A phenylalanine on one helix of bacterial dihydrofolate reductase, flanked by leucine and isoleucine side chains, gave this site its oily character. The binder was a nanobody whose CDR3 loop reached into that patch.

Target sequence: MTRPPDISLIVAMARNRVIGADNAMPWHLSADLKRFRALTLGKPVLMGRKTHESIGRVLPGRQNIILTRSPDFHAPGCTIVHDLGELATVCSGAPELMVIGGSAVYEALLPRARRLYLTLIDHDYPGDTYFPEFAAADWREISREDVRNDPDFPWPYSYLVLERASPEARCQ

Starting nanobody: EVKLVESGGGLVQPGGSLRLSCAASGSLSRFGLVGWYRQTPGKQRDLVADILSGGITNYGDSVKGRFTISRDNTKNTVYLQMNSLKPEDTAVYYCYGSRRFLPAYWGQGTQVTVSS

Co-folded model of the target and the binder:
């Protein structure tokens, strides 16, 4: 019997919880891109159709899994799922599944997530897409790195790893 | 491969104006976020301004109110209007185009010198 993966969400958000505007990320933060790649490389990544379309290609070195209700949707080089129950099978015993967005996929998977990899930018951005609310009492901060002097970004930001205290956060 | 080519740099007196252009060799619409960074020798790179495909803009604190960014996706060009230039604006200005979860594209840079 294949063990389902632990579910992790990875996201960068503004101080006002914005994660997107016009189906795009409203900032360029190269340090966060390097962190994102380091955390996700070699793991399955789960995204919605709009997120896949905004990337415009398959993310290299990772199984790209697209959750969509559309039965006829095709994306060469990607794994398509229509239901969250399919994830254990398509992940083939991977220990961790990385959810990379958008907001609907975050909302659907947040109740099942064991870890949150957060990048918190200490600046408000205008946007139309937000990370779902979560109760701080449900999460334990297991690491934090504050960055105030990145020469390539105008605002302070922090990397956090939050972990849910209970193993029942796993999917299936 | 998409290339970004800056133009419009040069020498200008304090209080003057310049307009920078950044032409993309392909479709600019593939970039959700486009903008400008600048670098002074011996100093860190500064975000100057960037703009989303829908027109939302963001400016560095030192240029806010003096510089205006715009993009024309039909001409595949990003513009930076620089007014009320100061000696501290002297730098190489780099155009960039950002994509979600992938490395950005960068231009070669254009020199702006503000000196009497």
């Amino acid at each position: 019997m294949t063990r389902p993966p632990d579910i992790s969400l990875i996201v960068a958000m503004a101080r006002n919880r914005v994660i997107g505007a016009d189906n795009a990320m409203p900032w360029h933060l190269s340090a966060d891109l390097k962190r994102f790649r380091a955390l996700t490389l070699g793991k399955p990544v789960l995204m919605g159709r709009k997120t896949h379309e905004s990337i415009g290609r398959v993310l290299p070195g990772r199984q790209n899994i697209i959750l969509t209700r559309s039965p006829d949707f095709h994306a060469p080089g990607c794994t398509i799922v229509h239901d969250l129950g399919e994830l254990a099978t398509v992940c083939s015993g991977a220990p961790e599944l990385m959810v990379i967005g958008g907001s609907a996929v975050y909302e659907a998977l947040l109740p099942r997530a064991r870890r949150l990899y957060l990048t918190l930018i200490d600046h408000d951005y205008p946007g139309d897409t937000y990370f779902p609310e979560f109760a701080a009492a449900d999460w334990r901060e297991i690491s934090r790195e504050d960055v105030r002097n990145d020469p390539d970004f105008p605002w302070p930001y922090s990397y956090l790893v939050l972990e849910r205290a209970s193993p029942e956060a796993r999917c299936q | 491969e998409v290339k970004l080519v800056e133009s419009g740099g040069g020498l200008v007196q304090p209080g003057g104006s310049l307009r920078l252009s950044c032409a993309a060799s392909g479709s600019l619409s593939r970039f959700g976020l486009v903008g400008w960074y600048r670098q002074t020798p011996g100093k860190q790179r500064d975000l100057v301004a960037d703009i989303l495909s829908g027109g939302i803009t963001n400016y560095g604190d030192s240029v806010k109110g003096r510089f205006t960014i715009s993009r024309d996706n039909t001409k595949n060009t990003v513009y930076l209007q620089m007014n009320s230039l100061k000696p501290e604006d002297t730098a190489v200005y780099y155009c960039y185009g950002s994509r979600r979860f992938l490395p950005a594209y960068w231009g070669q840079g254009t020199q702006v010198t503000v000196s009497s």

Every structure and outcome here was computed, and none was measured. Numbering runs sequentially along each chain, without an antibody scheme. Each step modified the baseline, meaning the best design so far.

## Step 1: Leu102Ser

With Leu102Ser introduced in CDR3, predicted affinity rose. Leucine had packed against the target's Ile55, Arg57 and Leu59. Serine instead hydrogen-bonded to Arg57, as did the backbone of the binder's Phe101, suggesting that a small polar residue suited this edge of the patch. The substitution was kept.

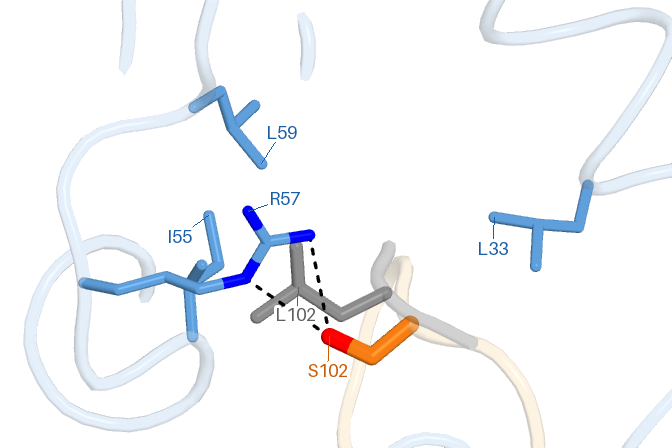
Leu102Ser near the target's Ile55, Arg57 and Leu59, with the old side chain gray, the new one orange and target residues blue. Each close-up shows one of several predicted models, with close polar atoms joined by dashes; the description keeps to bonds found in a majority of the models.

## Step 2: Ile56Leu and Asn58Arg

For Ile56Leu with Asn58Arg, both in CDR2, modelled affinity was compromised. Arginine gained packing and a hydrogen bond with the target's Tyr125, but leucine lost isoleucine's contact with Pro126 and only grazed Ala21. Either substitution could have been responsible.

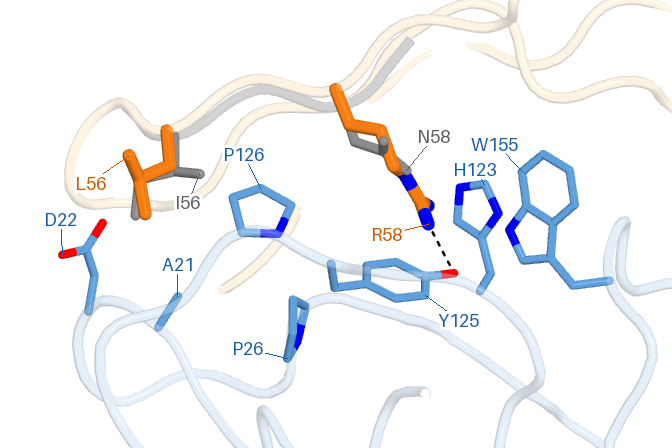
Ile56Leu and Asn58Arg near the target's Ala21, Tyr125 and Pro126.

## Step 3: Leu52Met and Arg99Leu

Leu52Met with Arg99Leu was a large predicted setback. In CDR2, methionine added the target's Ala24 to leucine's contacts with Ala21 and Pro26. In CDR3, arginine had rested on the target's Gly56, while its replacement found no steady partner. Crowding or lost contact might explain the drop.

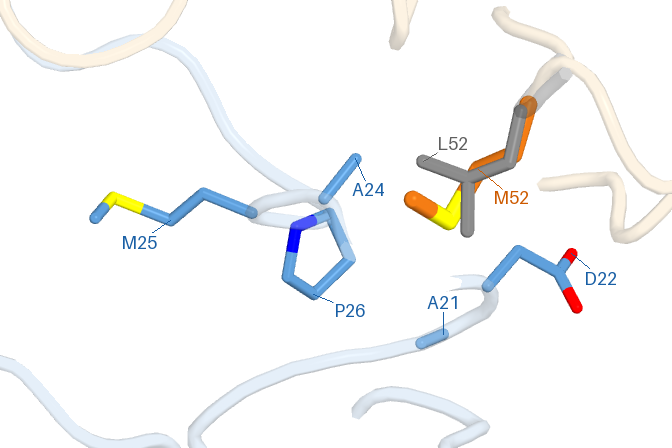
Leu52Met near the target's Ala21, Ala24 and Pro26.

## Step 4: Leu52Ala

Against the baseline, Leu52Ala was computed to bind more strongly. Alanine traded the target's Pro26 for Asp22, and the binder's Ser53 gained a hydrogen bond to the Asp22 backbone. Framework residues Gln44 and Arg45 also bonded to the backbone of the target's Asp150 and Pro151, respectively. The smaller side chain probably let the nanobody settle closer, and it was carried forward.

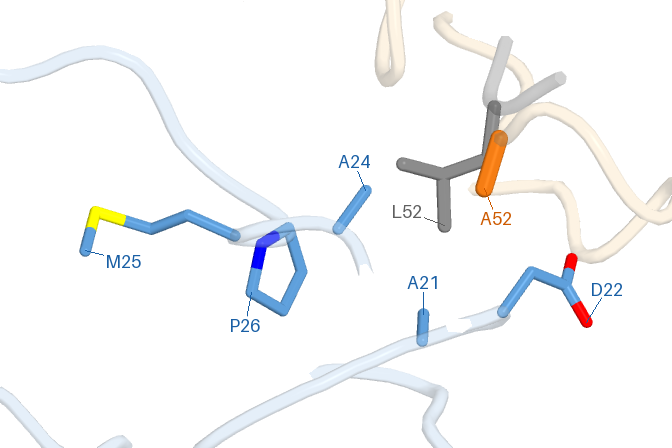
Leu52Ala near the target's Ala21, Asp22 and Pro26.

## Step 5: Ser53Tyr and Arg100Trp

With Ser53Tyr and Arg100Trp in place, predicted affinity fell sharply. Serine had hydrogen-bonded to the target's Asp22 backbone, and arginine to its Ser54. The aromatic pair yielded no reliable binding pose, leaving the cause uncertain.

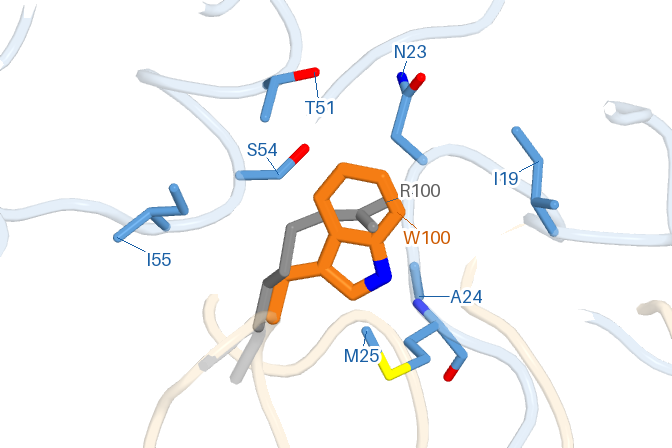
Arg100Trp near the target's Met25, Ser54 and Ile55.

## Step 6: Phe101Tyr

Phe101Tyr left modelled affinity essentially unaltered. The CDR3 ring still packed against the target's Met25, Phe36 and Ile55, though no longer Leu59. The pocket apparently tolerated a hydroxyl without rewarding it, and phenylalanine stayed.

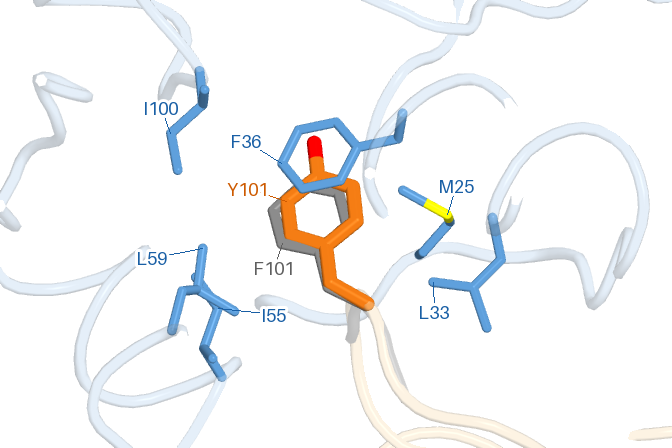
Phe101Tyr near the target's Met25, Phe36, Ile55 and Leu59.

## Step 7: Arg30Ser and Phe101Tyr

Arg30Ser with Phe101Tyr was a neutral change in the predictions. Neither residue at CDR1 position 30 made steady contact. Tyrosine this time touched the target's Ile100 and hydrogen-bonded to its backbone, without evident benefit. The baseline stood.

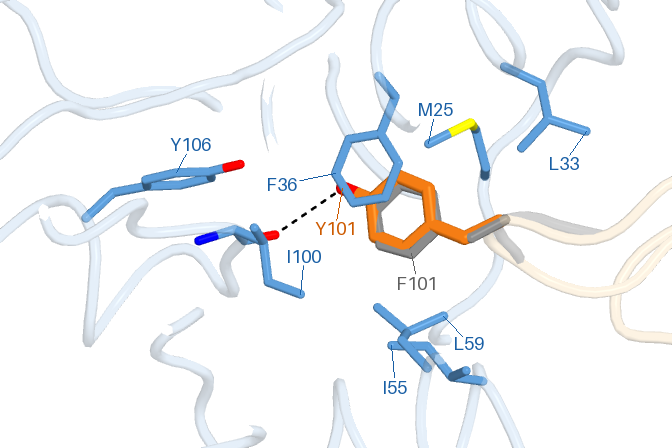
Phe101Tyr near the target's Met25, Phe36 and Ile100.

## Step 8: Asp50Tyr

Relative to the baseline, Asp50Tyr in CDR2 was predicted to be far weaker. Aspartate had only brushed the target's Pro26, whereas tyrosine packed on it and bonded to its backbone. However, the framework hydrogen bonds gained in step 4 disappeared, suggesting that the ring shifted the whole nanobody.

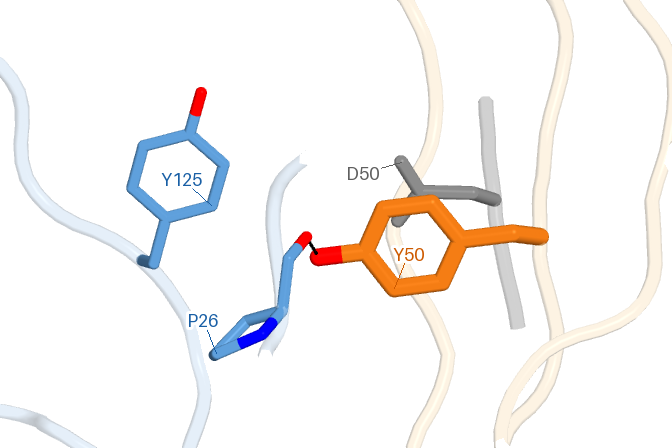
Asp50Tyr near the target's Pro26 and Tyr125.

## Step 9: Tyr96Met and Phe101Ser

With Tyr96Met and Phe101Ser introduced in CDR3, computed affinity dropped steeply. Methionine packed on the target's His28, which tyrosine had merely skimmed. Serine kept Ile55 but lost Met25, Phe36 and Leu59. Vacating that oily pocket was the likelier cause, though neither substitution was tested alone.

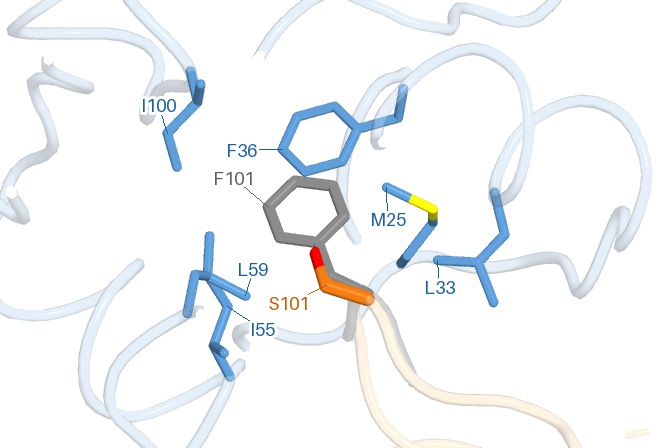
Phe101Ser near the target's Met25, Phe36, Ile55 and Leu59.

## Step 10: Arg100Tyr and Phe101Tyr

For Arg100Tyr with Phe101Tyr, predicted affinity was badly compromised. The binder's Tyr100 added packing on the target's Ala24, Met25 and Thr51 but lacked arginine's hydrogen bond to Ser54. Since Phe101Tyr alone was neutral, the result pointed to position 100, where a flexible polar chain seemed to fit better than a ring.

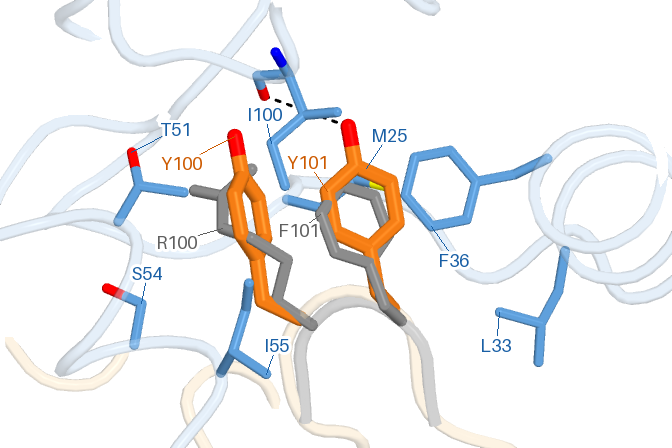
Arg100Tyr and Phe101Tyr near the target's Met25, Phe36, Ser54 and Ile55.

## Step 11: Tyr96Leu and Phe101Trp

Tyr96Leu with Phe101Trp was a predicted improvement. Leucine made firmer contact with the target's His28. Tryptophan retained Met25, Phe36 and Ile55, gave up Leu59, and reached Asp32 and Leu33. Its broader ring may have filled the pocket better, although the credit could not be divided. Both substitutions joined the baseline.

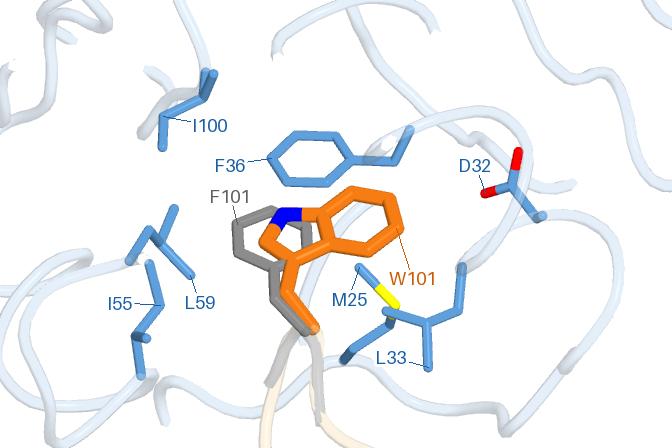
Phe101Trp near the target's Met25, Asp32, Leu33, Phe36 and Ile55.

## Step 12: Ile56Leu and Ser98Asn

Compared with the baseline, Ile56Leu with Ser98Asn was modelled as much weaker. In CDR3, asparagine went beyond serine's faint contact, packing on the target's His28 and bonding to the Trp27 backbone. Leucine, however, picked up Gly127 while losing isoleucine's packing on Asp22, Pro126 and Asp128. As in step 2, its different branching may have fitted poorly.

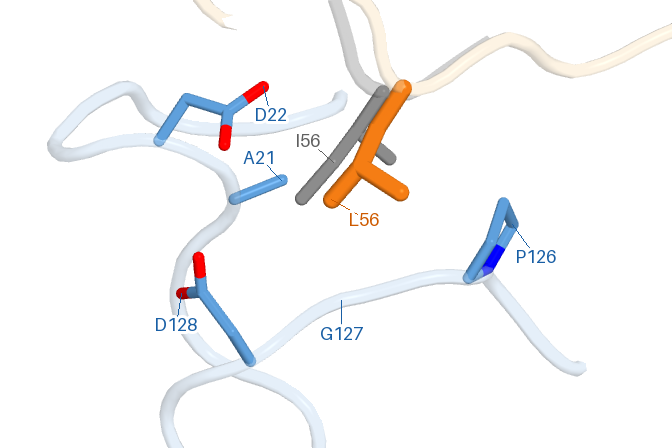
Ile56Leu near the target's Asp22, Pro126, Gly127 and Asp128.

## Step 13: Asn58Tyr

With Asn58Tyr introduced, predicted affinity fell a long way. Tyrosine kept asparagine's contact with the target's Pro126, added Trp155 and hydrogen-bonded to His123. Framework residue Tyr37 lost the target's Pro154, but the contacts did not readily explain so large a drop.

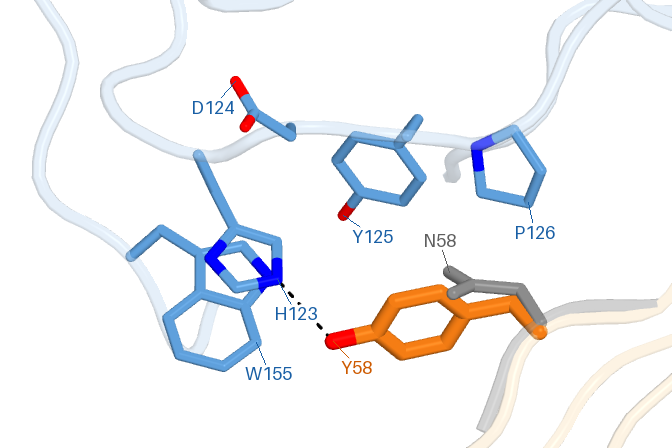
Asn58Tyr near the target's His123, Pro126 and Trp155.

## Step 14: Ala52Ser and Gly54Leu

For Ala52Ser with Gly54Leu, expected affinity was severely compromised. Alanine had packed on the target's Ala21 and Asp22, while the glycine backbone hydrogen-bonded to Asp22. No dependable pose emerged, and either substitution might have disturbed this close CDR2 fit.

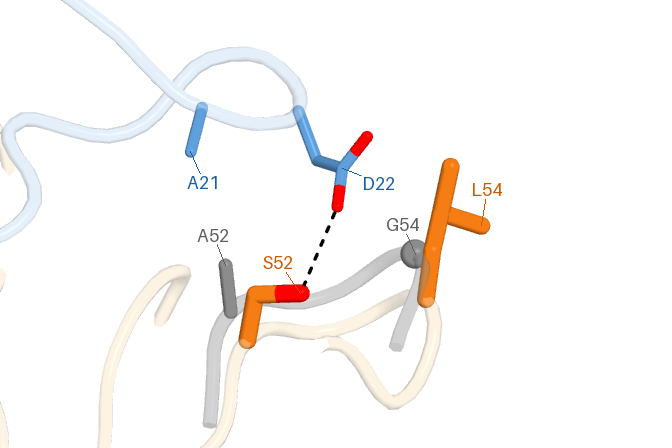
Ala52Ser and Gly54Leu near the target's Ala21 and Asp22.

## Step 15: Gly54Ile

Gly54Ile alone was a major predicted setback, again without a trustworthy pose. Glycine can adopt backbone angles that strain other residues, and may have been needed to curl CDR2 around the target's Asp22. The same reasoning could account for step 14.

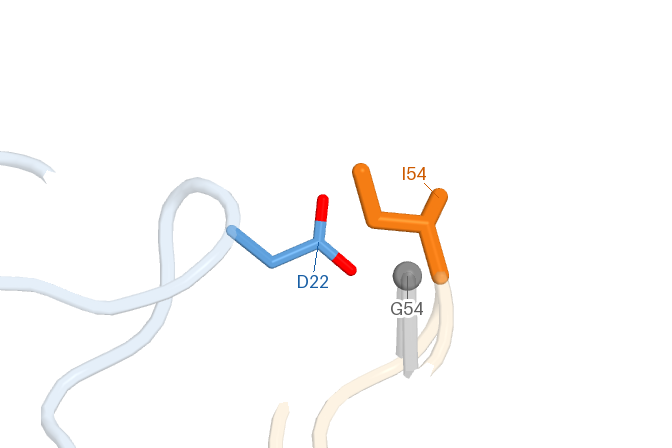
Gly54Ile beside the target's Asp22.

## Step 16: Ile56His

Set against the baseline, Ile56His was computed to be far weaker. Histidine hydrogen-bonded to the target's Asp22 but lost Pro126 and Asp128, and framework packing on the target's Pro154 and Trp155 also went. Isoleucine's nonpolar shape seemed to matter more than a polar side-chain bond.

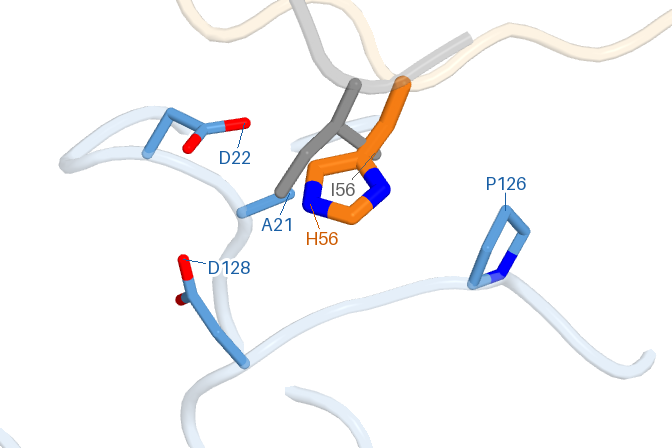
Ile56His near the target's Ala21, Asp22, Pro126 and Asp128.

## What the predictions favored

The best design came from step 11 and combined Leu52Ala, Tyr96Leu, Phe101Trp and Leu102Ser. It was predicted to bind far better than the starting nanobody, with a confidently modelled interface.

Final nanobody: EVKLVESGGGLVQPGGSLRLSCAASGSLSRFGLVGWYRQTPGKQRDLVADIASGGITNYGDSVKGRFTISRDNTKNTVYLQMNSLKPEDTAVYYCLGSRRWSPAYWGQGTQVTVSS

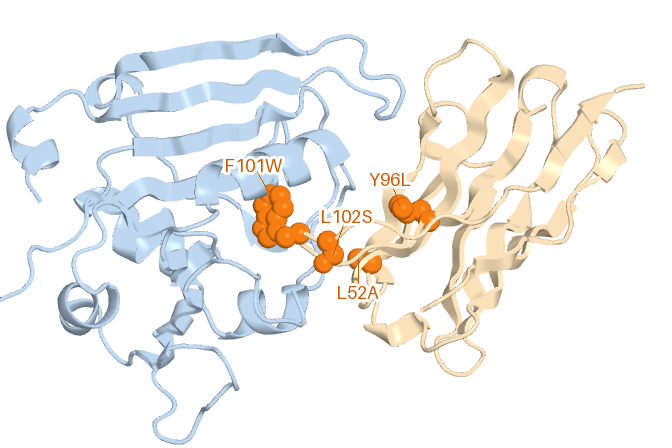
The final complex, with the target pale blue, the binder pale orange and side chains that differ from the start as orange spheres.

In CDR3, the predictions favored a large aromatic at 101 against the target's Met25, Phe36 and Ile55. Beside it, arginine at 100 and serine at 102 supplied hydrogen bonds to the target's Ser54 and Arg57. Leucine at 96 covered the target's His28, though it was tested only alongside tryptophan at 101.

In CDR2, they favored compactness around the target's Asp22, with alanine at 52, serine at 53 and glycine at 54, plus isoleucine at 56 reaching the target's Pro126. Framework residues Tyr37, Gln44, Arg45 and Leu47 held the target loop from Asp150 to Trp155.

The predictions argued against rings at binder positions 50, 56, 58 and 100, bulk at 54, and probably a small residue at 101. Extra local contacts were often a poor trade when existing ones were lost.